# A nanobody against a CHRD domain: which substitutions suit the interface?

The target is the CHRD domain-containing protein from Oceanobacillus.

Target sequence: MYNDHFFMTQLTGSKEVPPVHTNADGLALFHFDTRKNMIRFRLDVNDIGPITQANIHLGNRNIVGPIVAIIFEPEYSQTISGKKVIEGVIRERDLVGPLSGKSLSELIREMKVGKAFVNIQTSRYPKGEVRGKISQN

Starting nanobody, with residues counted in order along the chain: QVQLQESGGGLVQPGGSLRLSCAASGDVDSILLMGWYRQSPGKQRELVATIMPTGLAAHVYSVKGRFTISRENAKNAWYLQMNSLKPEDTGVYYCHAMQSFDYQSWGQGTQVTVSS

Structure prediction before any mutation:
């Protein structure tokens, strides 16, 4: 019998702080696998500019808070833009900032209360092109 | 295993509406996420909309405000209401179910054609 901690966010420019005018959008999915003690994720992006980093931040709809996980960085000379699916995992050792040295359950708690956000930074929008609040299923 | 069957496609004029339906059978209690994808001629299959069992939904920008995904848990079904259809919405629409990140199910596809 498995607990299923599944989370989702829609990523848009209108949710950036300040809002960004872009046709880019995306979907981020997260699954906390308690047995393996990891969060699996999938980013499905469309019309995105060249990605420089994708992160999870603490914050609220009006405030960009500290990064707590870096979930994607392209390799040197690699360009990820347009339409792409990006998958990976977050382990406890991958937590940074205020959650450094904390359990994945603490990140999950922030997701449950609506204080965790995905932000995708691009060359054109170094502070972020699309953003979304992570919500529980 | 989960089997998916789409219906509701067809030919419609620009500005028209269609409602796609997806019926799921098999291990339906394993479904964590439901959705619709489409494939236009010469392009890759792309996400259109997705919905969780709780009703939390997301729509891609190009269809926001025109398309609405919905679900009916008692029937193991989900729907895509497509309004204000444009020629660029033409393509094969696939229903989609995710049981895990490693296990997903697809329907056979239903054609939607928007032309005068």
């Amino acid at each position: 019998m498995y607990n299923d901690h599944f989370f989702m966010t829609q990523l848009t420019g209108s949710k950036e702080v300040p809002p960004v005018h872009t046709n880019a959008d995306g979907l981020a999915l997260f699954h906390f696998d308690t047995r393996k003690n990891m969060i699996r994720f999938r980013l499905d992006v469309n019309d995105i500019g060249p990605i420089t980093q994708a992160n999870i931040h603490l914050g609220n709809r009006n405030i960009v808070g500290p990064i707590v996980a870096i979930i994607f960085e392209p390799e040197y000379s690699q360009t990820i833009s347009g339409k792409k699916v990006i998958e990976g995992v977050i382990r406890e050792r991958d937590l940074v900032g205020p959650l450094s040295g904390k359990s994945l359950s603490e990140l999950i708690r922030e997701m449950k209360v609506g204080k965790a956000f995905v932000n995708i930074q691009t060359s054109r929008y170094p502070k972020g092109e699309v953003r979304g609040k992570i919500s529980q299923n | 295993q989960v089997q998916l069957q789409e219906s509701g496609g067809g030919l419609v004029q620009p500005g028209g509406s269609l409602r796609l339906s997806c019926a799921a059978s098999g291990d339906v209690d394993s479904i964590l996420l439901m959705g619709w994808y489409r494939q236009s001629p010469g392009k890759q299959r792309e996400l259109v909309a997705t919905i969780m069992p709780t009703g939390l939904a997301a729509h891609v920008y190009s269809v926001k405000g025109r398309f609405t995904i919905s679900r009916e848990n008692a029937k193991n079904a989900w729907y895509l209401q497509m309004n204000s259809l444009k020629p660029e919405d033409t393509g094969v629409y696939y229903c989609h179910a995710m049981q895990s990140f490693d296990y997903q199910s697809w329907g056979q596809g239903t054609q939607v054609t928007v032309s005068s």

Everything said here about structure and binding is an in silico prediction, read from a model's scoring of the interface, and none of it has been measured.

## CDR3 and its neighbouring loops

What happens if the binder loses a charge in CDR3? The mutant is Asp102Gly, made in the starting nanobody, which serves as the first parent (the best design so far). In the parent, Asp102 forms a salt bridge with the target's Arg40.

Prediction: the substitution is predicted to be strongly harmful, and the parent stays as it is. The model no longer settles on a trustworthy placement for the binder, so there are no new contacts to read. A likely reason is that glycine has no side chain, and so no negative charge to offer Arg40.

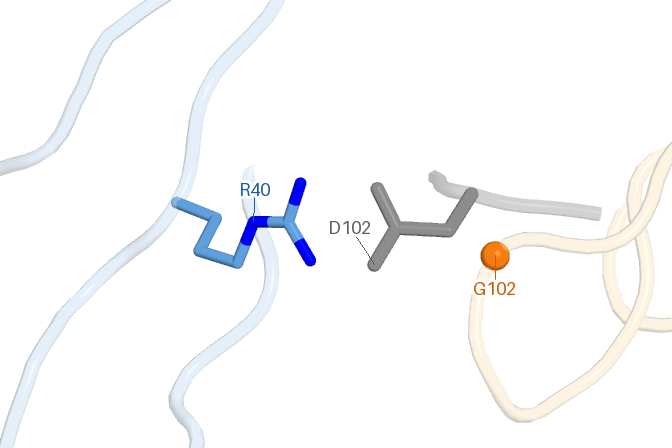
Asp102Gly modelled on the earlier design's pose, with the old side chain in gray, the new one in orange and the target's Arg40 in blue. Here and below, any dashes link polar atoms that lie close in one sampled model; the text follows the consensus of the predictions, so the two can differ.

Can residues that don't touch the target still matter? This mutant combines Val28Thr in CDR1 with Gln99Leu in CDR3. Neither Val28 nor Gln99 has a steady contact with the target in the parent.

Prediction: the pair is predicted to be helpful, and both substitutions are carried into the new parent. Yet Thr28 and Leu99 have no steady target contact either. The contacts therefore leave the gain unexplained, and nothing here shows which of the two is responsible.

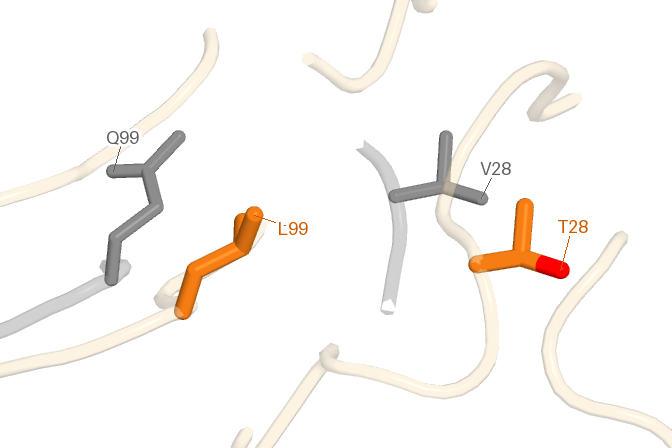
Val28Thr and Gln99Leu in close-up, with no target residue near enough to be drawn.

How does the interface respond to a larger CDR2 residue together with a polar one in CDR3? The mutant is Thr50Tyr/Phe101Gln. Thr50 makes only slight contact with the target's Met8 and Leu27, while Phe101 lies against a broad patch: Phe6, Leu29, Phe30, His31, Arg40 and Phe41.

Prediction: the combination is predicted to be strongly harmful, and the parent is kept. No reliable placement emerges for the mutant. Glutamine is polar and lacks an aromatic ring, so it may suit that largely hydrophobic patch poorly, but the larger Tyr50 could be just as much to blame.

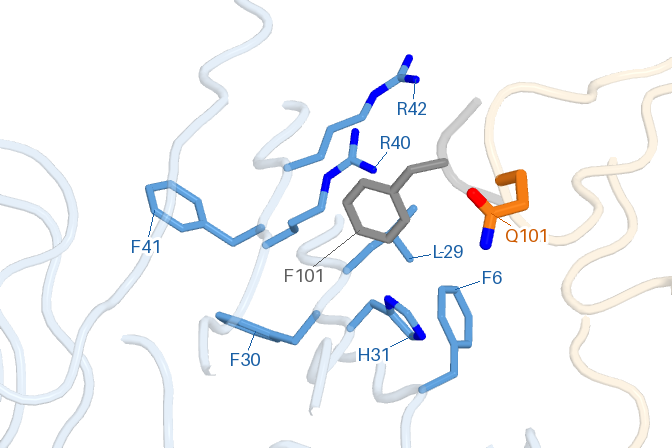
Phe101Gln modelled on the earlier design's pose, with the target's Phe6, Leu29, Phe30, His31, Arg40, Phe41 and Arg42.

## CDR1 beside Tyr2 and Phe6

Does trimming a hydrophobic side chain in CDR1 make a difference? The mutant is Leu32Val. Leu32 sits against the target's Tyr2 and Phe6.

Prediction: the substitution is predicted to be harmful, and Leu32 stays in the parent. Val32 still reaches Phe6, adds contact with Asn3 and makes a hydrogen bond to Asn137 through its own backbone, but it no longer touches Tyr2. Valine is the smaller of the two, so the loss of hydrophobic contact with Tyr2 may outweigh what is gained.

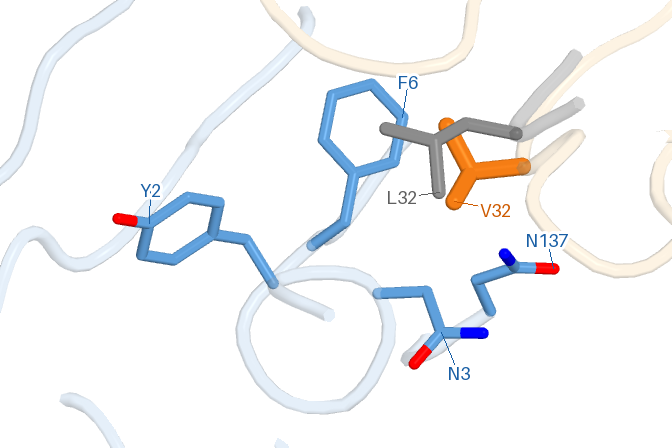
Leu32Val in close-up, with the target's Tyr2, Asn3, Phe6 and Asn137.

What if the residue next door gains an aromatic ring? The mutant is Ile31Phe. Ile31, also in CDR1, only grazes the target's Tyr2.

Prediction: the substitution is predicted to be strongly harmful, and Ile31 is retained. The model gives no dependable placement, so the cause can't be seen directly. Phenylalanine is bulkier than isoleucine, and this edge of the interface may not have room for it.

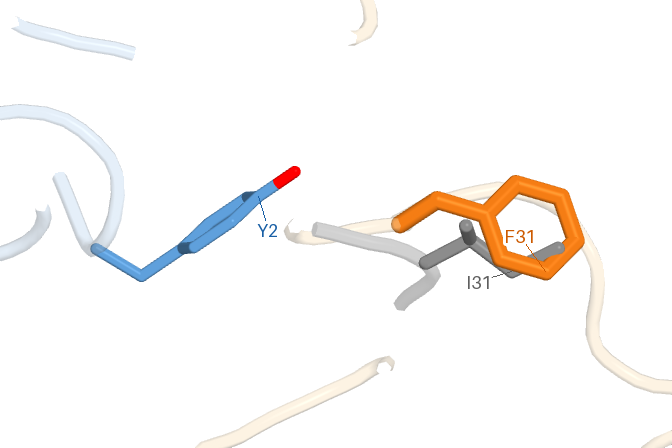
Ile31Phe modelled on the earlier design's pose, with the target's Tyr2.

## The CDR2 tip beside Asn137

Does a proline at the tip of CDR2 earn its place? The mutant is Pro53Ile. Pro53 rests against Asn137, the target's last residue.

Prediction: the substitution is predicted to be helpful, and Ile53 joins the parent. It keeps the contact with Asn137 and adds a hydrogen bond to that residue from the binder's backbone. This extra polar link is a plausible source of the gain.

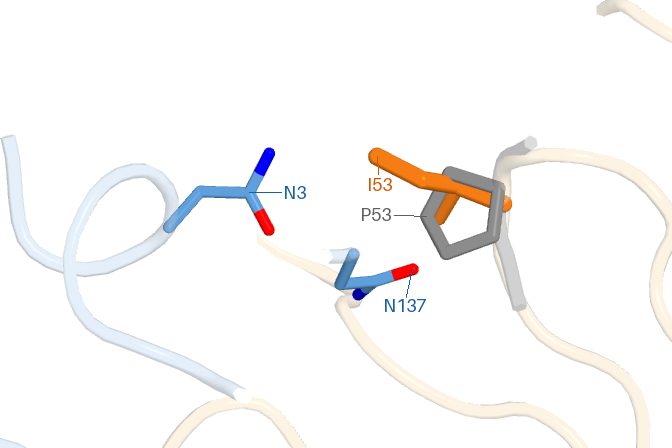
Pro53Ile in close-up, with the target's Asn3 and Asn137.

## CDR3 between Tyr2 and Arg40

Can a flexible hydrophobic side chain stand in for an aromatic one? The mutant is Phe101Met. In the parent, Phe101 covers the target's Phe6, Leu29, Phe30, His31, Arg40 and Phe41, and its backbone hydrogen-bonds to Tyr2.

Prediction: the substitution is predicted to be strongly harmful, and Phe101 stays. Met101 keeps the backbone hydrogen bond and still touches His31, Arg40 and Phe41, but contact with Phe6, Leu29 and Phe30 is gone. Nearby, the binder's Met98 also loses its contact with Phe6. Methionine is hydrophobic but not aromatic, which suggests that hydrophobicity alone isn't enough here.

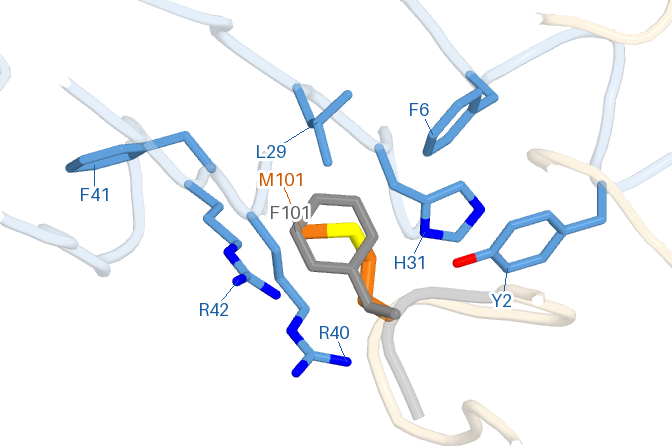
Phe101Met in close-up, with the target's Tyr2, Phe6, Leu29, His31, Arg40, Phe41 and Arg42.

Would a longer, greasier residue do more with Tyr2? The mutant is Ser100Met. Ser100, just before Phe101 in CDR3, sits against the target's Tyr2.

Prediction: the substitution is predicted to be strongly harmful, and the parent keeps its serine. The mutant has no placement the model trusts. Methionine is much larger than serine, so crowding near Tyr2 is a reasonable guess.

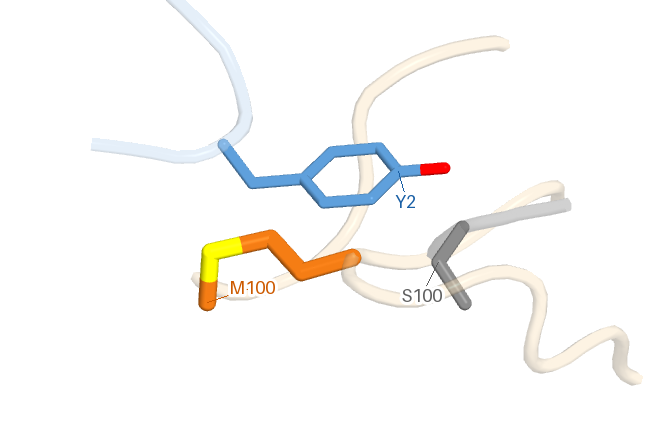
Ser100Met modelled on the earlier design's pose, with the target's Tyr2.

## The CDR2 tip and the end of CDR3

What do an amide in CDR2 and a negative charge late in CDR3 bring? The mutant is Thr54Asn/Gln104Glu. Thr54 lies against the target's Asn137, and Gln104 makes only marginal contact with Arg42.

Prediction: the pair is predicted to be helpful, and both substitutions enter the parent. The side chain of Asn54 hydrogen-bonds to the backbone of Gln136 while still touching Asn137. Glu104 forms a salt bridge with Arg42, and the binder's Phe101 now reaches Arg42 as well. Opposite charges attract, which fits the new salt bridge, but the two substitutions are never tested apart, so the credit is shared.

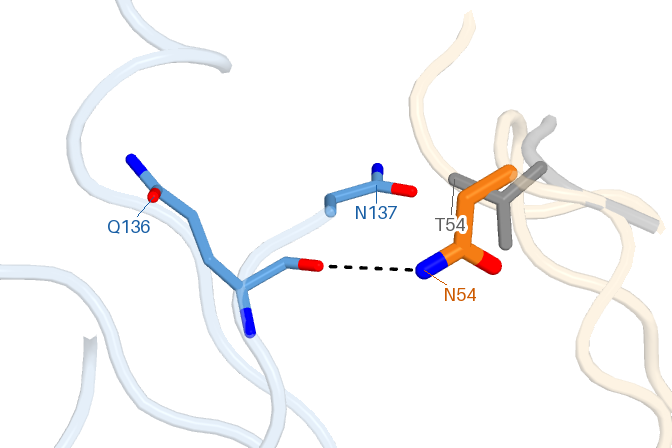
Thr54Asn in close-up, with the target's Gln136 and Asn137.

Is there room to change both the aromatic residue and the new acid in CDR3? The mutant is Phe101Val/Glu104Tyr. Phe101 covers Leu29, Phe30, His31, Arg40, Phe41 and Arg42 and hydrogen-bonds to Tyr2 through its backbone, and Glu104 holds its salt bridge with Arg42.

Prediction: the combination is predicted to be strongly harmful, and the parent is unchanged. The model finds no convincing placement. Valine is small and has no ring, while tyrosine has no negative charge for Arg42. Either loss could contribute, and this mutant can't separate them.

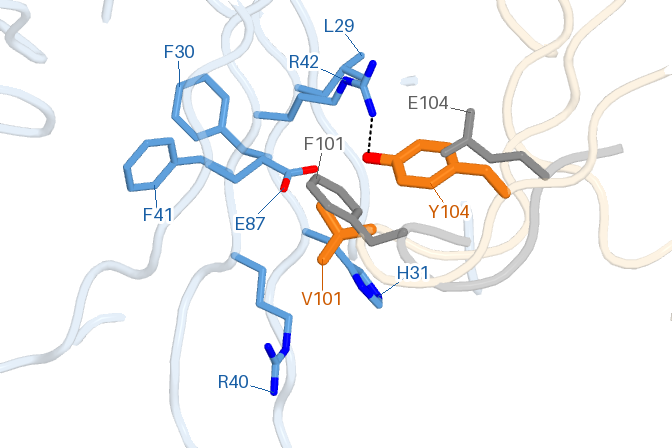
Phe101Val and Glu104Tyr in close-up, with the target's Leu29, Phe30, His31, Arg40, Phe41, Arg42 and Glu87.

Does the CDR2 tip prefer more hydrophobic surface? The mutant is Asn54Leu/Leu56Trp. Asn54 uses its side chain to hydrogen-bond to the backbone of Gln136 and also touches Asn137, while Leu56 lies against the target's Met8.

Prediction: the pair is predicted to be harmful, and neither substitution is kept. Leu54 still touches Asn137 but loses the hydrogen bond, and Trp56 contacts Ser135 instead of Met8. Leucine's side chain can't form hydrogen bonds, which may explain part of the loss, though the share due to Trp56 is unknown.

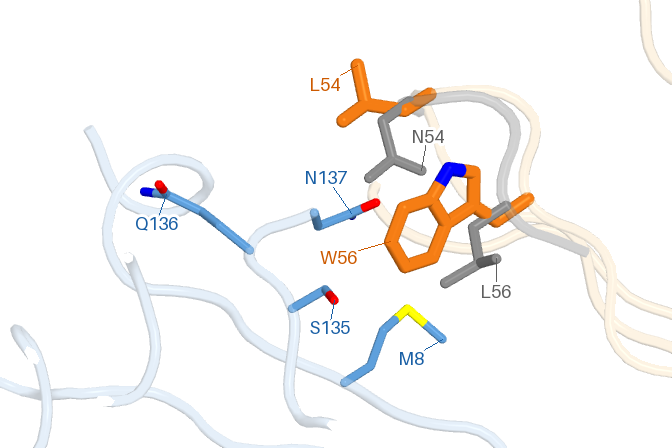
Asn54Leu and Leu56Trp in close-up, with the target's Met8, Ser135, Gln136 and Asn137.

## CDR3 and the CDR2 tip together

Could an aromatic ring at position 100 pair well with Tyr2? The mutant is Ser100Phe, which replaces the serine in contact with that target residue.

Prediction: the substitution is predicted to be strongly harmful, and Ser100 remains. Phe100 does touch Tyr2, but elsewhere the binder's Tyr61 loses its hydrogen bond to the target's Asn23. The bulk of phenylalanine may disturb how the binder sits.

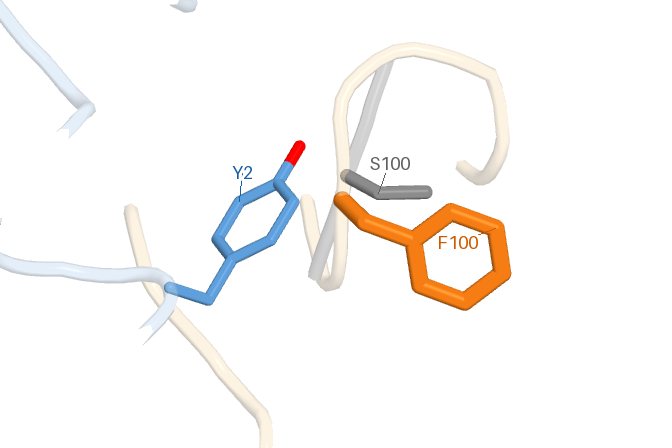
Ser100Phe in close-up, with the target's Tyr2.

What if CDR3 offers a positive charge where it had a negative one, while the CDR2 tip also changes? The mutant is Asn54His/Asp102Lys. Asn54 hydrogen-bonds to the backbone of Gln136 and touches Asn137, and Asp102 forms the salt bridge with Arg40.

Prediction: the pair is predicted to be strongly harmful, and the parent stands. The side chain of His54 hydrogen-bonds to the backbone of Asn137 and keeps touching that residue. Lys102, however, lies close to the target's Lys36 and Arg40, and Tyr61 again loses its hydrogen bond to Asn23. Repulsion between like charges is the likeliest problem, although the effect of His54 isn't isolated.

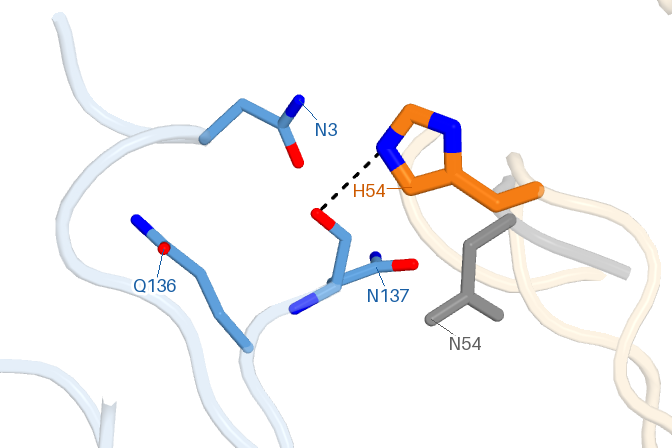
Asn54His in close-up, with the target's Asn3, Gln136 and Asn137.

Does the exact shape of the hydrophobic residue at position 99 matter? The mutant is Leu99Val. Leu99, in CDR3, has only a marginal contact with the target's Tyr2.

Prediction: the substitution is predicted to be harmless, with no real change in either direction, so the parent keeps Leu99. Val99 has the same marginal contact with Tyr2. A position with so little contact may well tolerate a modest change in size.

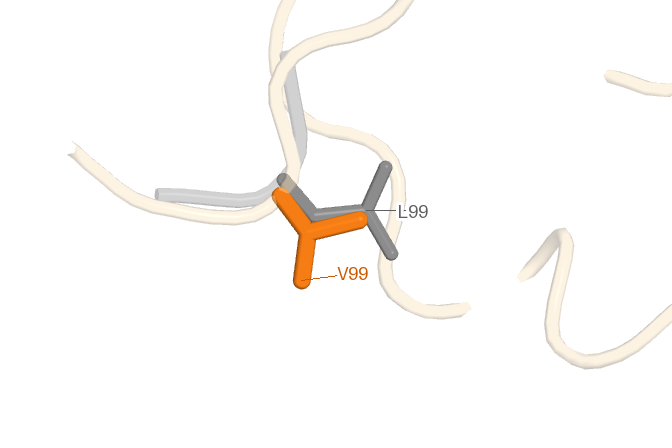
Leu99Val in close-up, with no target residue near enough to be drawn.

Will a compact hydrophobic residue be accepted at position 100? The mutant is Ser100Val, again at the serine that meets Tyr2.

Prediction: the substitution is predicted to be strongly harmful, and serine is kept. The model has no confidence in any placement. Valine is only moderately larger than serine but is nonpolar, so size, polarity or both may count against it.

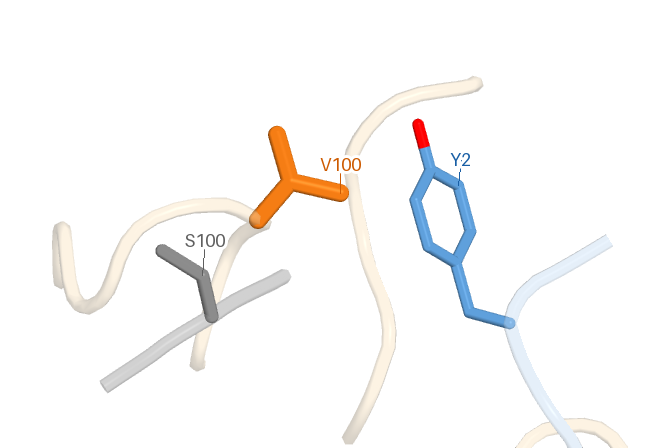
Ser100Val in close-up, with the target's Tyr2.

Can hydrophobic contact replace the salt bridge at position 102? The mutant is Asp102Leu, which removes the charge that pairs with Arg40.

Prediction: the substitution is predicted to be strongly harmful, and Asp102 stays. Leu102 gains contacts with Phe6, His31, Arg40 and Phe41. The binder's Tyr37 also picks up hydrogen bonds to Arg42 and Asp44, and the backbone of Phe101 bonds to His31. In exchange, Ile53 loses Asn137, Asn54 loses its hydrogen bond to Gln136, and Tyr61 loses the one to Asn23. Leucine has no charge to pair with Arg40, and the new contacts don't appear to make up for that.

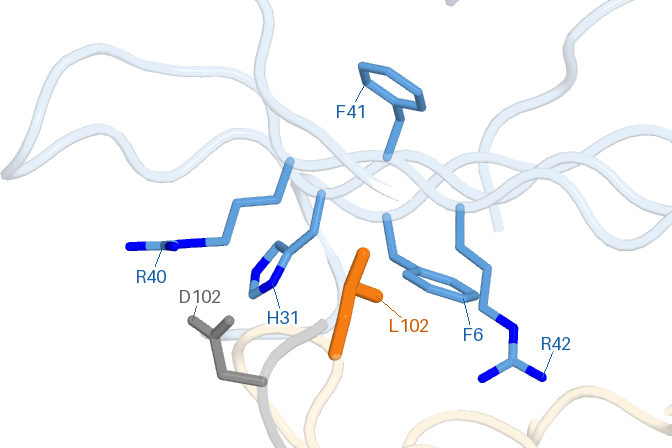
Asp102Leu in close-up, with the old binder laid onto the new pose and the target's Phe6, His31, Arg40, Phe41 and Arg42.

## The final design

The best design overall is the parent carrying Val28Thr, Gln99Leu, Pro53Ile, Thr54Asn and Gln104Glu. Together, these substitutions are predicted to be a large help compared with the starting nanobody.

Final sequence: QVQLQESGGGLVQPGGSLRLSCAASGDTDSILLMGWYRQSPGKQRELVATIMINGLAAHVYSVKGRFTISRENAKNAWYLQMNSLKPEDTGVYYCHAMLSFDYESWGQGTQVTVSS

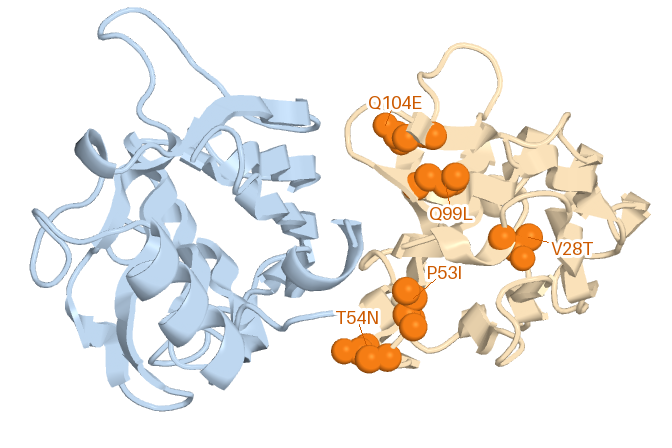
The whole final complex, with the target in pale blue, the binder in pale orange and the side chains that differ from the start as orange spheres.

## What this target wants from a binder

The predictions favor a CDR3 that combines one aromatic residue with well-placed negative charge. Position 101 wants phenylalanine, which covers the target's Leu29, Phe30, His31, Arg40, Phe41 and Arg42. Methionine alone is predicted to be much worse, and glutamine and valine fare badly too, though only in combinations. Position 102 wants aspartate for Arg40: glycine and leucine each fail alone, and lysine fails as part of a pair. Glutamate at 104 can pair with Arg42, but its benefit is seen only alongside Asn54.

Position 100, against Tyr2, favors small, polar serine. Methionine, phenylalanine and valine are all predicted to be strongly harmful there, so larger hydrophobic residues are best avoided. Position 99 accepts leucine or valine equally well.

In CDR1, leucine at 32 is favored over valine, and phenylalanine at 31 is best avoided. At the CDR2 tip, isoleucine is favored over proline at 53. Asparagine at 54 offers a side-chain hydrogen bond to the target's C-terminal end, and leucine at 56 touches Met8, but the evidence for both comes from paired substitutions.

The broader lesson is to match charge with charge around Arg40 and Arg42, keep the aromatic residue on its hydrophobic patch, and not assume that added bulk or extra contacts will improve the predicted binding.